Tuning a helical minibinder against EF0068

The target is the bacterial protein EF0068, or possibly one domain of it: MFNLFKNKKQEGISITAPCSGRIIPISEVNDPIFSKKVLGEGFAVVPEGNKIYAPLTGRIEAVFPTKHAISIKSDADIEYLIHIGIDTVELEGKPFSIFVNAGEKVTTETLLAEVDFDQIKQAGKDPSVIVVFTKPEQVNEVILNSYTTIYGDSCGKIIL

The starting binder has 84 residues: QQQQQEKSKEEKSELARLLYELAAVFSSESGLEAMLEAYPKFEAVMEKSDDDEDTEIIRKYIRKLVRVALRRYKEEDDEKEKEQ

In silico complex, binder last:
């Protein structure tokens, strides 16, 4: 009986990439609010495209007023944040075109945003797109199974 | 020392949830009024923080977010007044 309960959390939920680019573990993000996992477990993509999609099907909880971050709750009740770039709150929304609103249902194929990553880089800021699972009791581990990714492709899984 | 680390982890988790709560408030149609109500709650939590580096990191982020969001609400109100 105990061995069956021990193995329940080995099954994971597949996640898809929010954008195309190079996948890095969250510990390699150059900002301690993310790399120290202060906000939770996660991962990042160094972007090569300009389009942002949802890693898990769900519903938009909030679009940050500065448009650099979007919070989502998945159909499996997993809470997560897509944070576009580092210190990009200071850009006051300029690089970001958001196509979704709070309360809206989204899938992994829904275009959430288009981002002017050149403008972010020209401002001297890191463009990395960060996915963080903001309710730490929900996600014990993020397992990445790709070096590079195309948006919408399976890029790993989360262990509950 | 392990007890201290667990308490600090709980405080970080509470501040992260407050960040998420503030983001949801700012997305509502009653954003300014809801923000004013939520802001004293956030300020009280931050005032009880010790000198822990991790909580200071979150506090700085939340303050920056609040400052920029309030400025954008003010800009939106000013634009609507011009259109009238």
């Amino acid at each position: 009986m105990f061995n069956l309960f021990k193995n329940k959390k080995q099954e994971g939920i597949s996640i898809t990439a929010p954008c195309s680019g190079r996948i890095i573990p969250i510990s390699e993000v150059n900002d301690p609010i993310f790399s120290k996992k202060v906000l939770g477990e996660g991962f990042a993509v160094v972007p090569e495209g300009n389009k942002i999609y949802a890693p898990l099907t769900g519903r938009i909880e909030a679009v940050f007023p500065t448009k650099h971050a979007i919070s989502i709750k998945s159909d499996a009740d997993i809470e997560y944040l897509i944070h576009i770039g580092i210190d990009t709150v200071e850009l006051e929304g300029k690089p970001f075109s958001i196509f979704v609103n709070a309360g809206e249902k989204v899938t992994t194929e829904t275009l959430l945003a288009e981002v002017d990553f050149d403008q972010i880089k020209q401002a001297g800021k890191d463009p990395s797109v960060i996915v963080v699972f903001t309710k730490p009791e929900q996600v014990n581990e993020v397992i990445l199974n790709s070096y590079t990714t195309i948006y919408g492709d399976s890029c790993g899984k989360i262990i509950l | 020392q392990q007890q201290q680390q667990e308490k600090s982890k709980e405080e970080k988790s509470e501040l992260a949830r407050l960040l998420y709560e503030l983001a949801a408030v700012f997305s509502s149609e009653s954003g300014l009024e809801a923000m004013l109500e939520a802001y004293p709650k956030f300020e009280a939590v931050m005032e009880k923080s010790d000198d822990d580096e991790d909580t200071e990191i979150i506090r700085k982020y939340i303050r920056k977010l609040v400052r920029v969001a309030l400025r954008r609400y003010k800009e939106e109100d000013d634009e609507k007044e011009k259109e009238q």

The binder's first and third helices lie across a largely hydrophobic target patch that includes Ile33, Val38, Leu39, Phe64 and Pro65. The target's His68 and His83 offer hydrogen bonds, while its Lys36, Asp87, Glu90 and Glu92 supply charge. All structures and binding effects here are computed, not observed.

How does Leu19Phe+Ile57Gly affect binding? Positively, by prediction, so it becomes the running best. In the binder's first helix, Phe19 keeps leucine's contact with target Leu39. In the third, Gly57 gives up isoleucine's hold on target Pro32 and only grazes Ile33. The pose shifts, and binder Tyr20 gains a hydrogen bond to the Leu39 backbone, though other polar contacts are lost. Neither substitution can be credited alone.

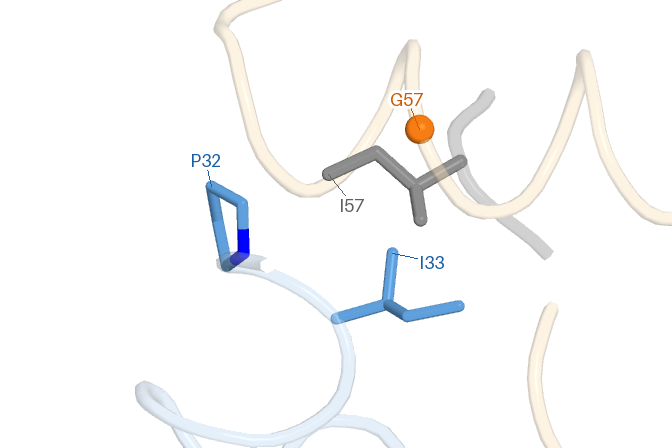
Ile57Gly near target Pro32 and Ile33, with the old side chain gray, the new one orange and target residues blue. In every panel, a dashed line is a polar contact in that particular model; the text follows the consensus of the predictions, so the two can differ.

Where does Phe26Pro+Asp54Ile rank against the running best? Below it in predicted binding. Binder Phe26 rests against target Phe64 and Pro65, whereas proline makes no lasting contact and may distort the first helix. In the third helix, Ile54 keeps aspartate's contacts with target Lys36 and Val38 but loses Pro32. Either change could be responsible.

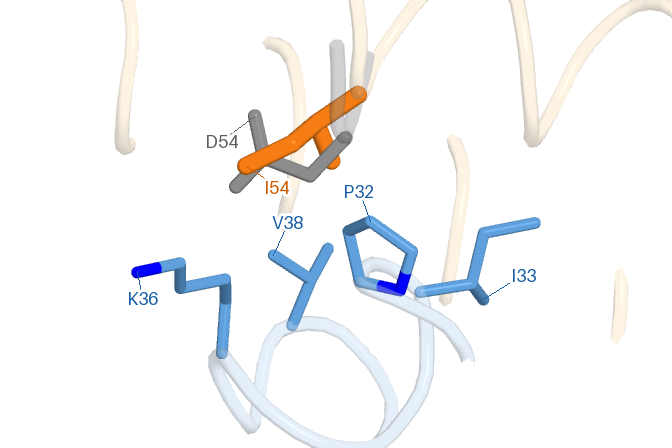
Asp54Ile with target Pro32, Ile33, Lys36 and Val38.

What should we expect from Ala23Tyr? Probably much weaker binding. Binder Ala23 sits against target Phe64, and with tyrosine there the mutant has no reliable placement on the target. The large ring likely needs more room than this spot offers.

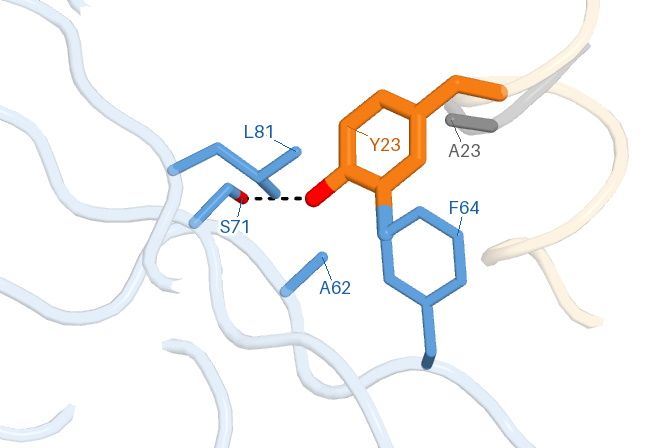
Ala23Tyr with target Ala62, Phe64, Ser71 and Leu81.

What is the impact of Phe19Glu+Tyr61Lys? Strongly negative, the prediction says, with no trustworthy binding arrangement. In the running best, Phe19 touches target Leu39, while third-helix Tyr61 nestles against target Ile33, His83 and Val89 and hydrogen-bonds to His68 and His83. Putting charges in these mostly greasy surroundings is plausibly costly, though the two effects cannot be separated.

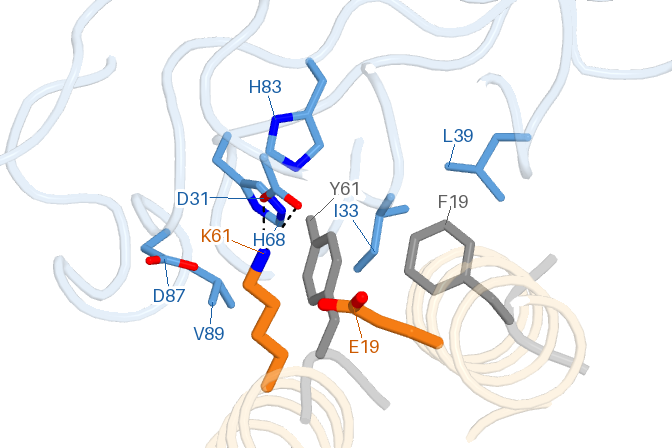
Tyr61Lys and Phe19Glu with target Asp31, Ile33, Leu39, His68, His83, Asp87 and Val89.

How should Ala16Leu+Tyr61Trp be ranked? Far below the running best in modelled binding, and its placement is uncertain. Binder Ala16, in the first helix, only brushes target Val38 and Leu39, but leucine may still be too big there. Tryptophan is bulkier than Tyr61 and lacks its hydroxyl for the target histidines. Either could spoil the fit.

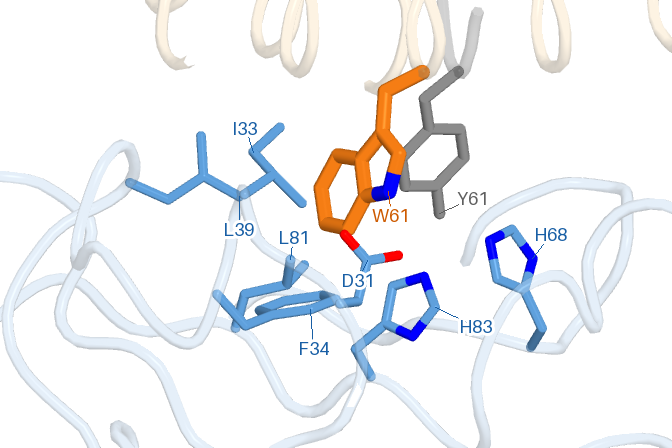
Tyr61Trp with target Asp31, Ile33, Phe34, Leu39, His68, Leu81 and His83.

Does Glu53Gln change the strength of binding? Hardly at all, by prediction, and it is not kept. Early in the third helix, Glu53 touches target Pro32, whereas glutamine just skims Lys36. Binder Asp54 trades its own Pro32 contact for a salt bridge to Lys36, so the charge at 53 seems dispensable.

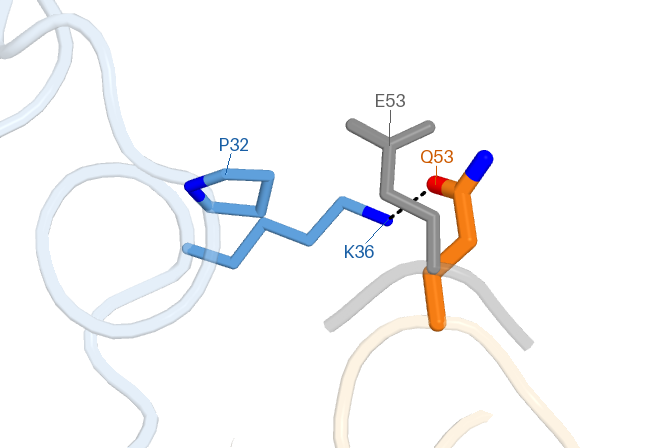
Glu53Gln with target Pro32 and Lys36.

What effect does Phe19Tyr+Glu53Gln have? Most likely a very negative one, as the mutant finds no convincing position on the target. Glu53Gln alone makes little difference, which points to Tyr19. Its added hydroxyl may be crowded or lack a partner in the hydrophobic space by target Leu39.

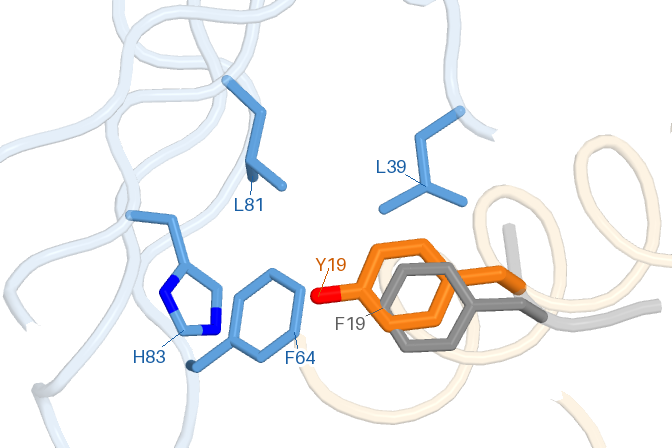
Phe19Tyr with target Leu39, Phe64, Leu81 and His83.

Where does Val25Leu stand? Above the running best in predicted binding, and it is carried forward. Neither side chain at this first-helix position makes steady contact with the target, so the contacts do not explain the gain. Leucine generally suits helices better than valine and might steady the binder.

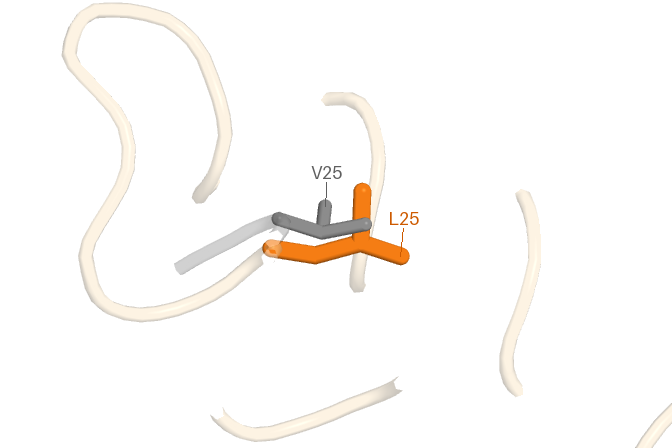
Val25Leu, with no target residue close enough to draw.

What would Ala23Asn+Arg72Met do to binding? Probably strengthen it, making this the new running best. Binder Asn23 keeps the contact with target Phe64 and adds a hydrogen bond to Ser71, apparently fitting where tyrosine does not. In the third helix, Arg72 touches target Pro65, while the flexible, nonpolar Met72 also reaches Thr66 and Glu92. As the pose shifts, binder Phe19 picks up target Phe64 and Leu81, and binder Asp54 forms a salt bridge with Lys36. The credit belongs to the pair.

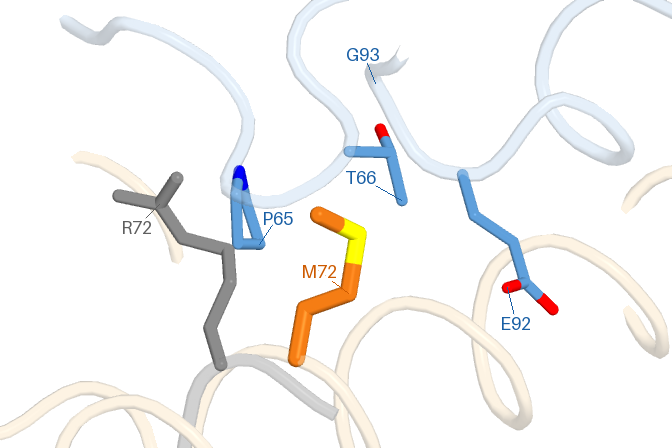
Arg72Met with target Pro65, Thr66, Glu92 and Gly93, the old binder laid onto the new pose.

How would we describe the impact of Tyr20Ile? As sharply negative for predicted binding. Binder Tyr20 lies against target Leu39 and Thr134 and hydrogen-bonds to the Leu39 backbone. Isoleucine retains only Thr134, suggesting that this position needs tyrosine's reach and hydroxyl.

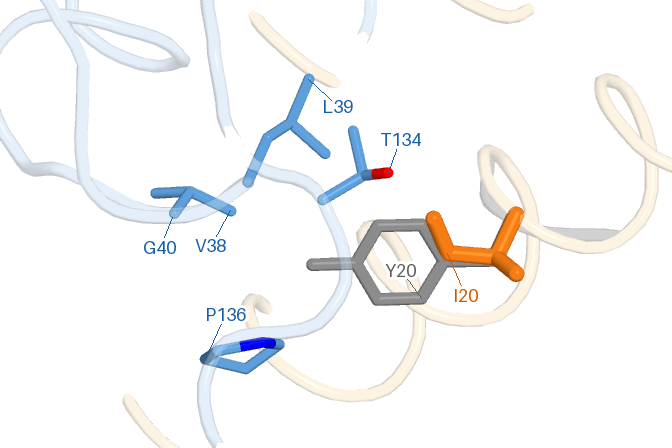
Tyr20Ile with target Val38, Leu39, Gly40, Thr134 and Pro136.

How does Asp52Lys+Asp54Ile compare with the running best? It is predicted to bind far less well. Binder position 52, in a loop, has no steady target contact either way. Ile54 touches target Pro32, Lys36 and Val38 but cannot form aspartate's salt bridge, although binder Asp51 now pairs with Lys36. Binder Lys12 and Ala16 lose Val38, and Phe19 loses Phe64. Both mutants containing Ile54 fare worse, but neither isolates it.

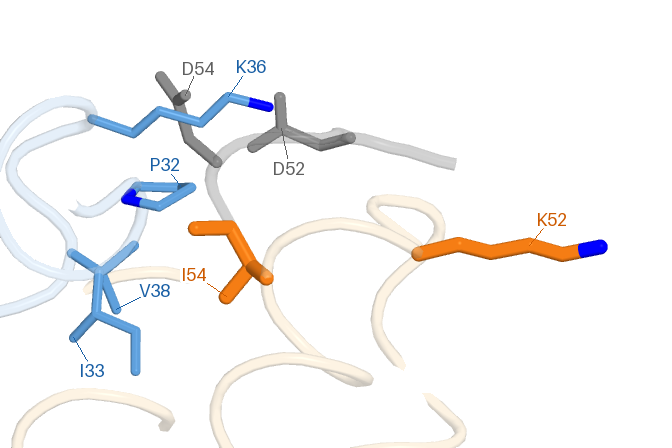
Asp54Ile and Asp52Lys with target Pro32, Ile33, Lys36 and Val38, the old binder laid onto the new pose.

What might Ser13Gln do to binding? Probably nothing, and the running best stands. Neither residue at this first-helix position engages the target steadily, so the polar swap has little to disturb.

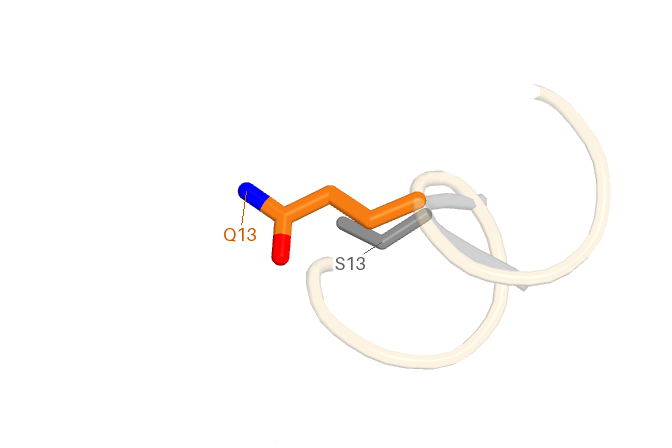
Ser13Gln, with no target residue close enough to draw.

What is the effect of Ala16Gly? A large loss in predicted binding. Binder Ala16 now rests against target Val38, and glycine removes that contact. Binder Tyr20 also loses Leu39, hydrogen bond included. The methyl group may help seat the first helix, which glycine could also loosen.

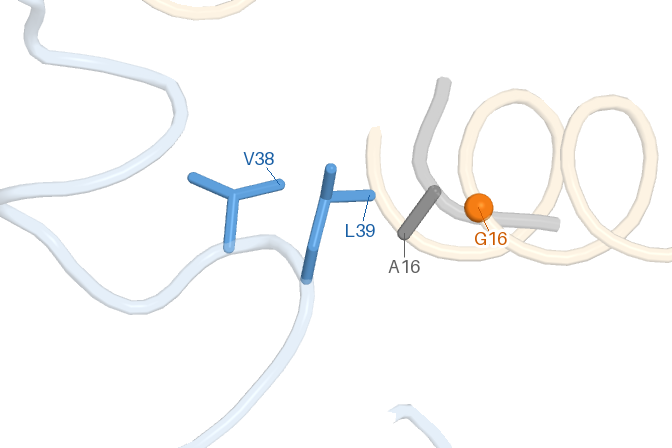
Ala16Gly with target Val38 and Leu39.

How should Pro40Lys+Leu65Ala be ranked? Far below the running best in expected binding. Binder position 40, in the second helix, stays off the target. In the third, Leu65 meets target Phe64, whereas alanine merely brushes Val89. Binder Lys12 and Ala16 also lose Val38. Lost hydrophobic bulk is a plausible cause, but Lys40 could contribute through the fold.

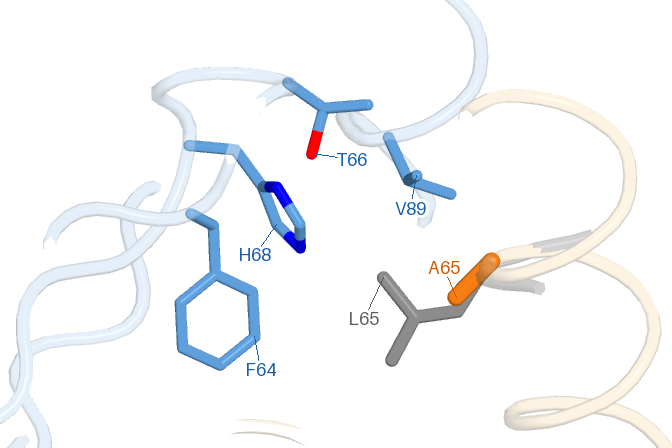
Leu65Ala with target Phe64, Thr66, His68 and Val89.

What should Arg67Pro+Glu83Asn do to binding? Probably weaken it greatly. Neither third-helix position holds a target contact before or after, yet binder Lys12 and Ala16 lose target Val38, and binder Asp54 loses Pro32. Proline in mid-helix may bend the scaffold, though its effect is not separated from that of Asn83.

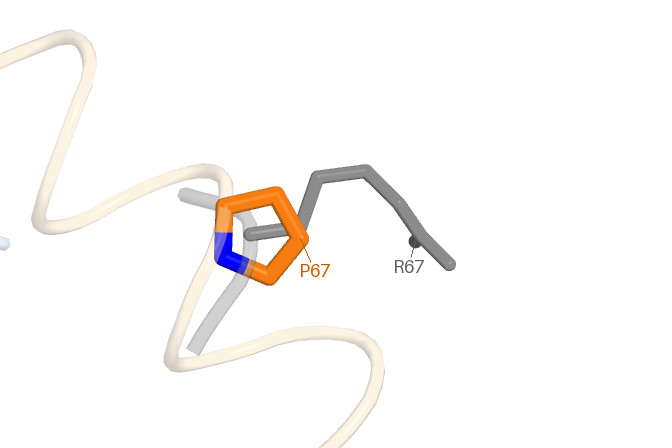
Arg67Pro, with no target residue close enough to draw.

The best design overall carries Leu19Phe+Ala23Asn+Val25Leu+Ile57Gly+Arg72Met. It is predicted to bind far better than the start, with a confidently modelled interface, and its sequence is: QQQQQEKSKEEKSELARLFYELNALFSSESGLEAMLEAYPKFEAVMEKSDDDEDTEGIRKYIRKLVRVALRMYKEEDDEKEKEQ

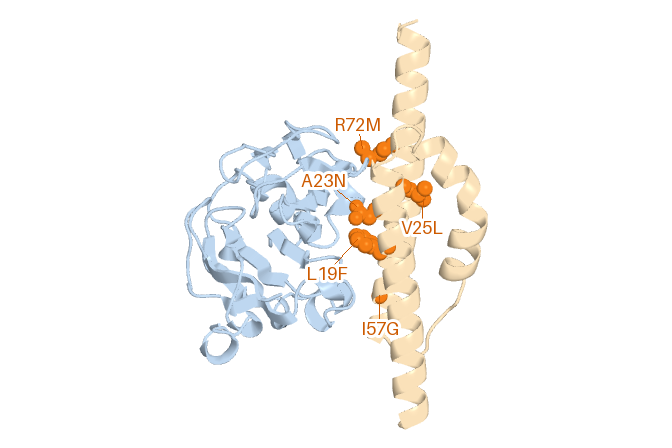
The final complex, with the target pale blue, the binder pale orange and side chains that differ from the start as orange spheres.

What does this target want from a binder? On the first helix, the predictions favor alanine at 16 against target Val38, phenylalanine at 19 against Leu39, Phe64 and Leu81, and tyrosine at 20 to reach the Leu39 backbone. Position 23 suits a compact residue, such as asparagine bonding to target Ser71. The favored design also keeps Phe26 over target Phe64 and Pro65, with leucine at 25 away from the interface.

On the third helix, they favor Tyr61 at the target histidines, Leu65 against Phe64 and Met72 by Pro65, though these were only tested in paired changes. Around them, the best design pairs binder Asp54 with target Lys36, Lys64 with Asp87 and Glu90, and Arg71 with Glu92. The predictions argue against glycine at 16, a hydroxyl on the ring at 19, isoleucine at 20 and a bulky ring at 23. More tentatively, they discourage charges on the hydrophobic patch and prolines within the contacting helices.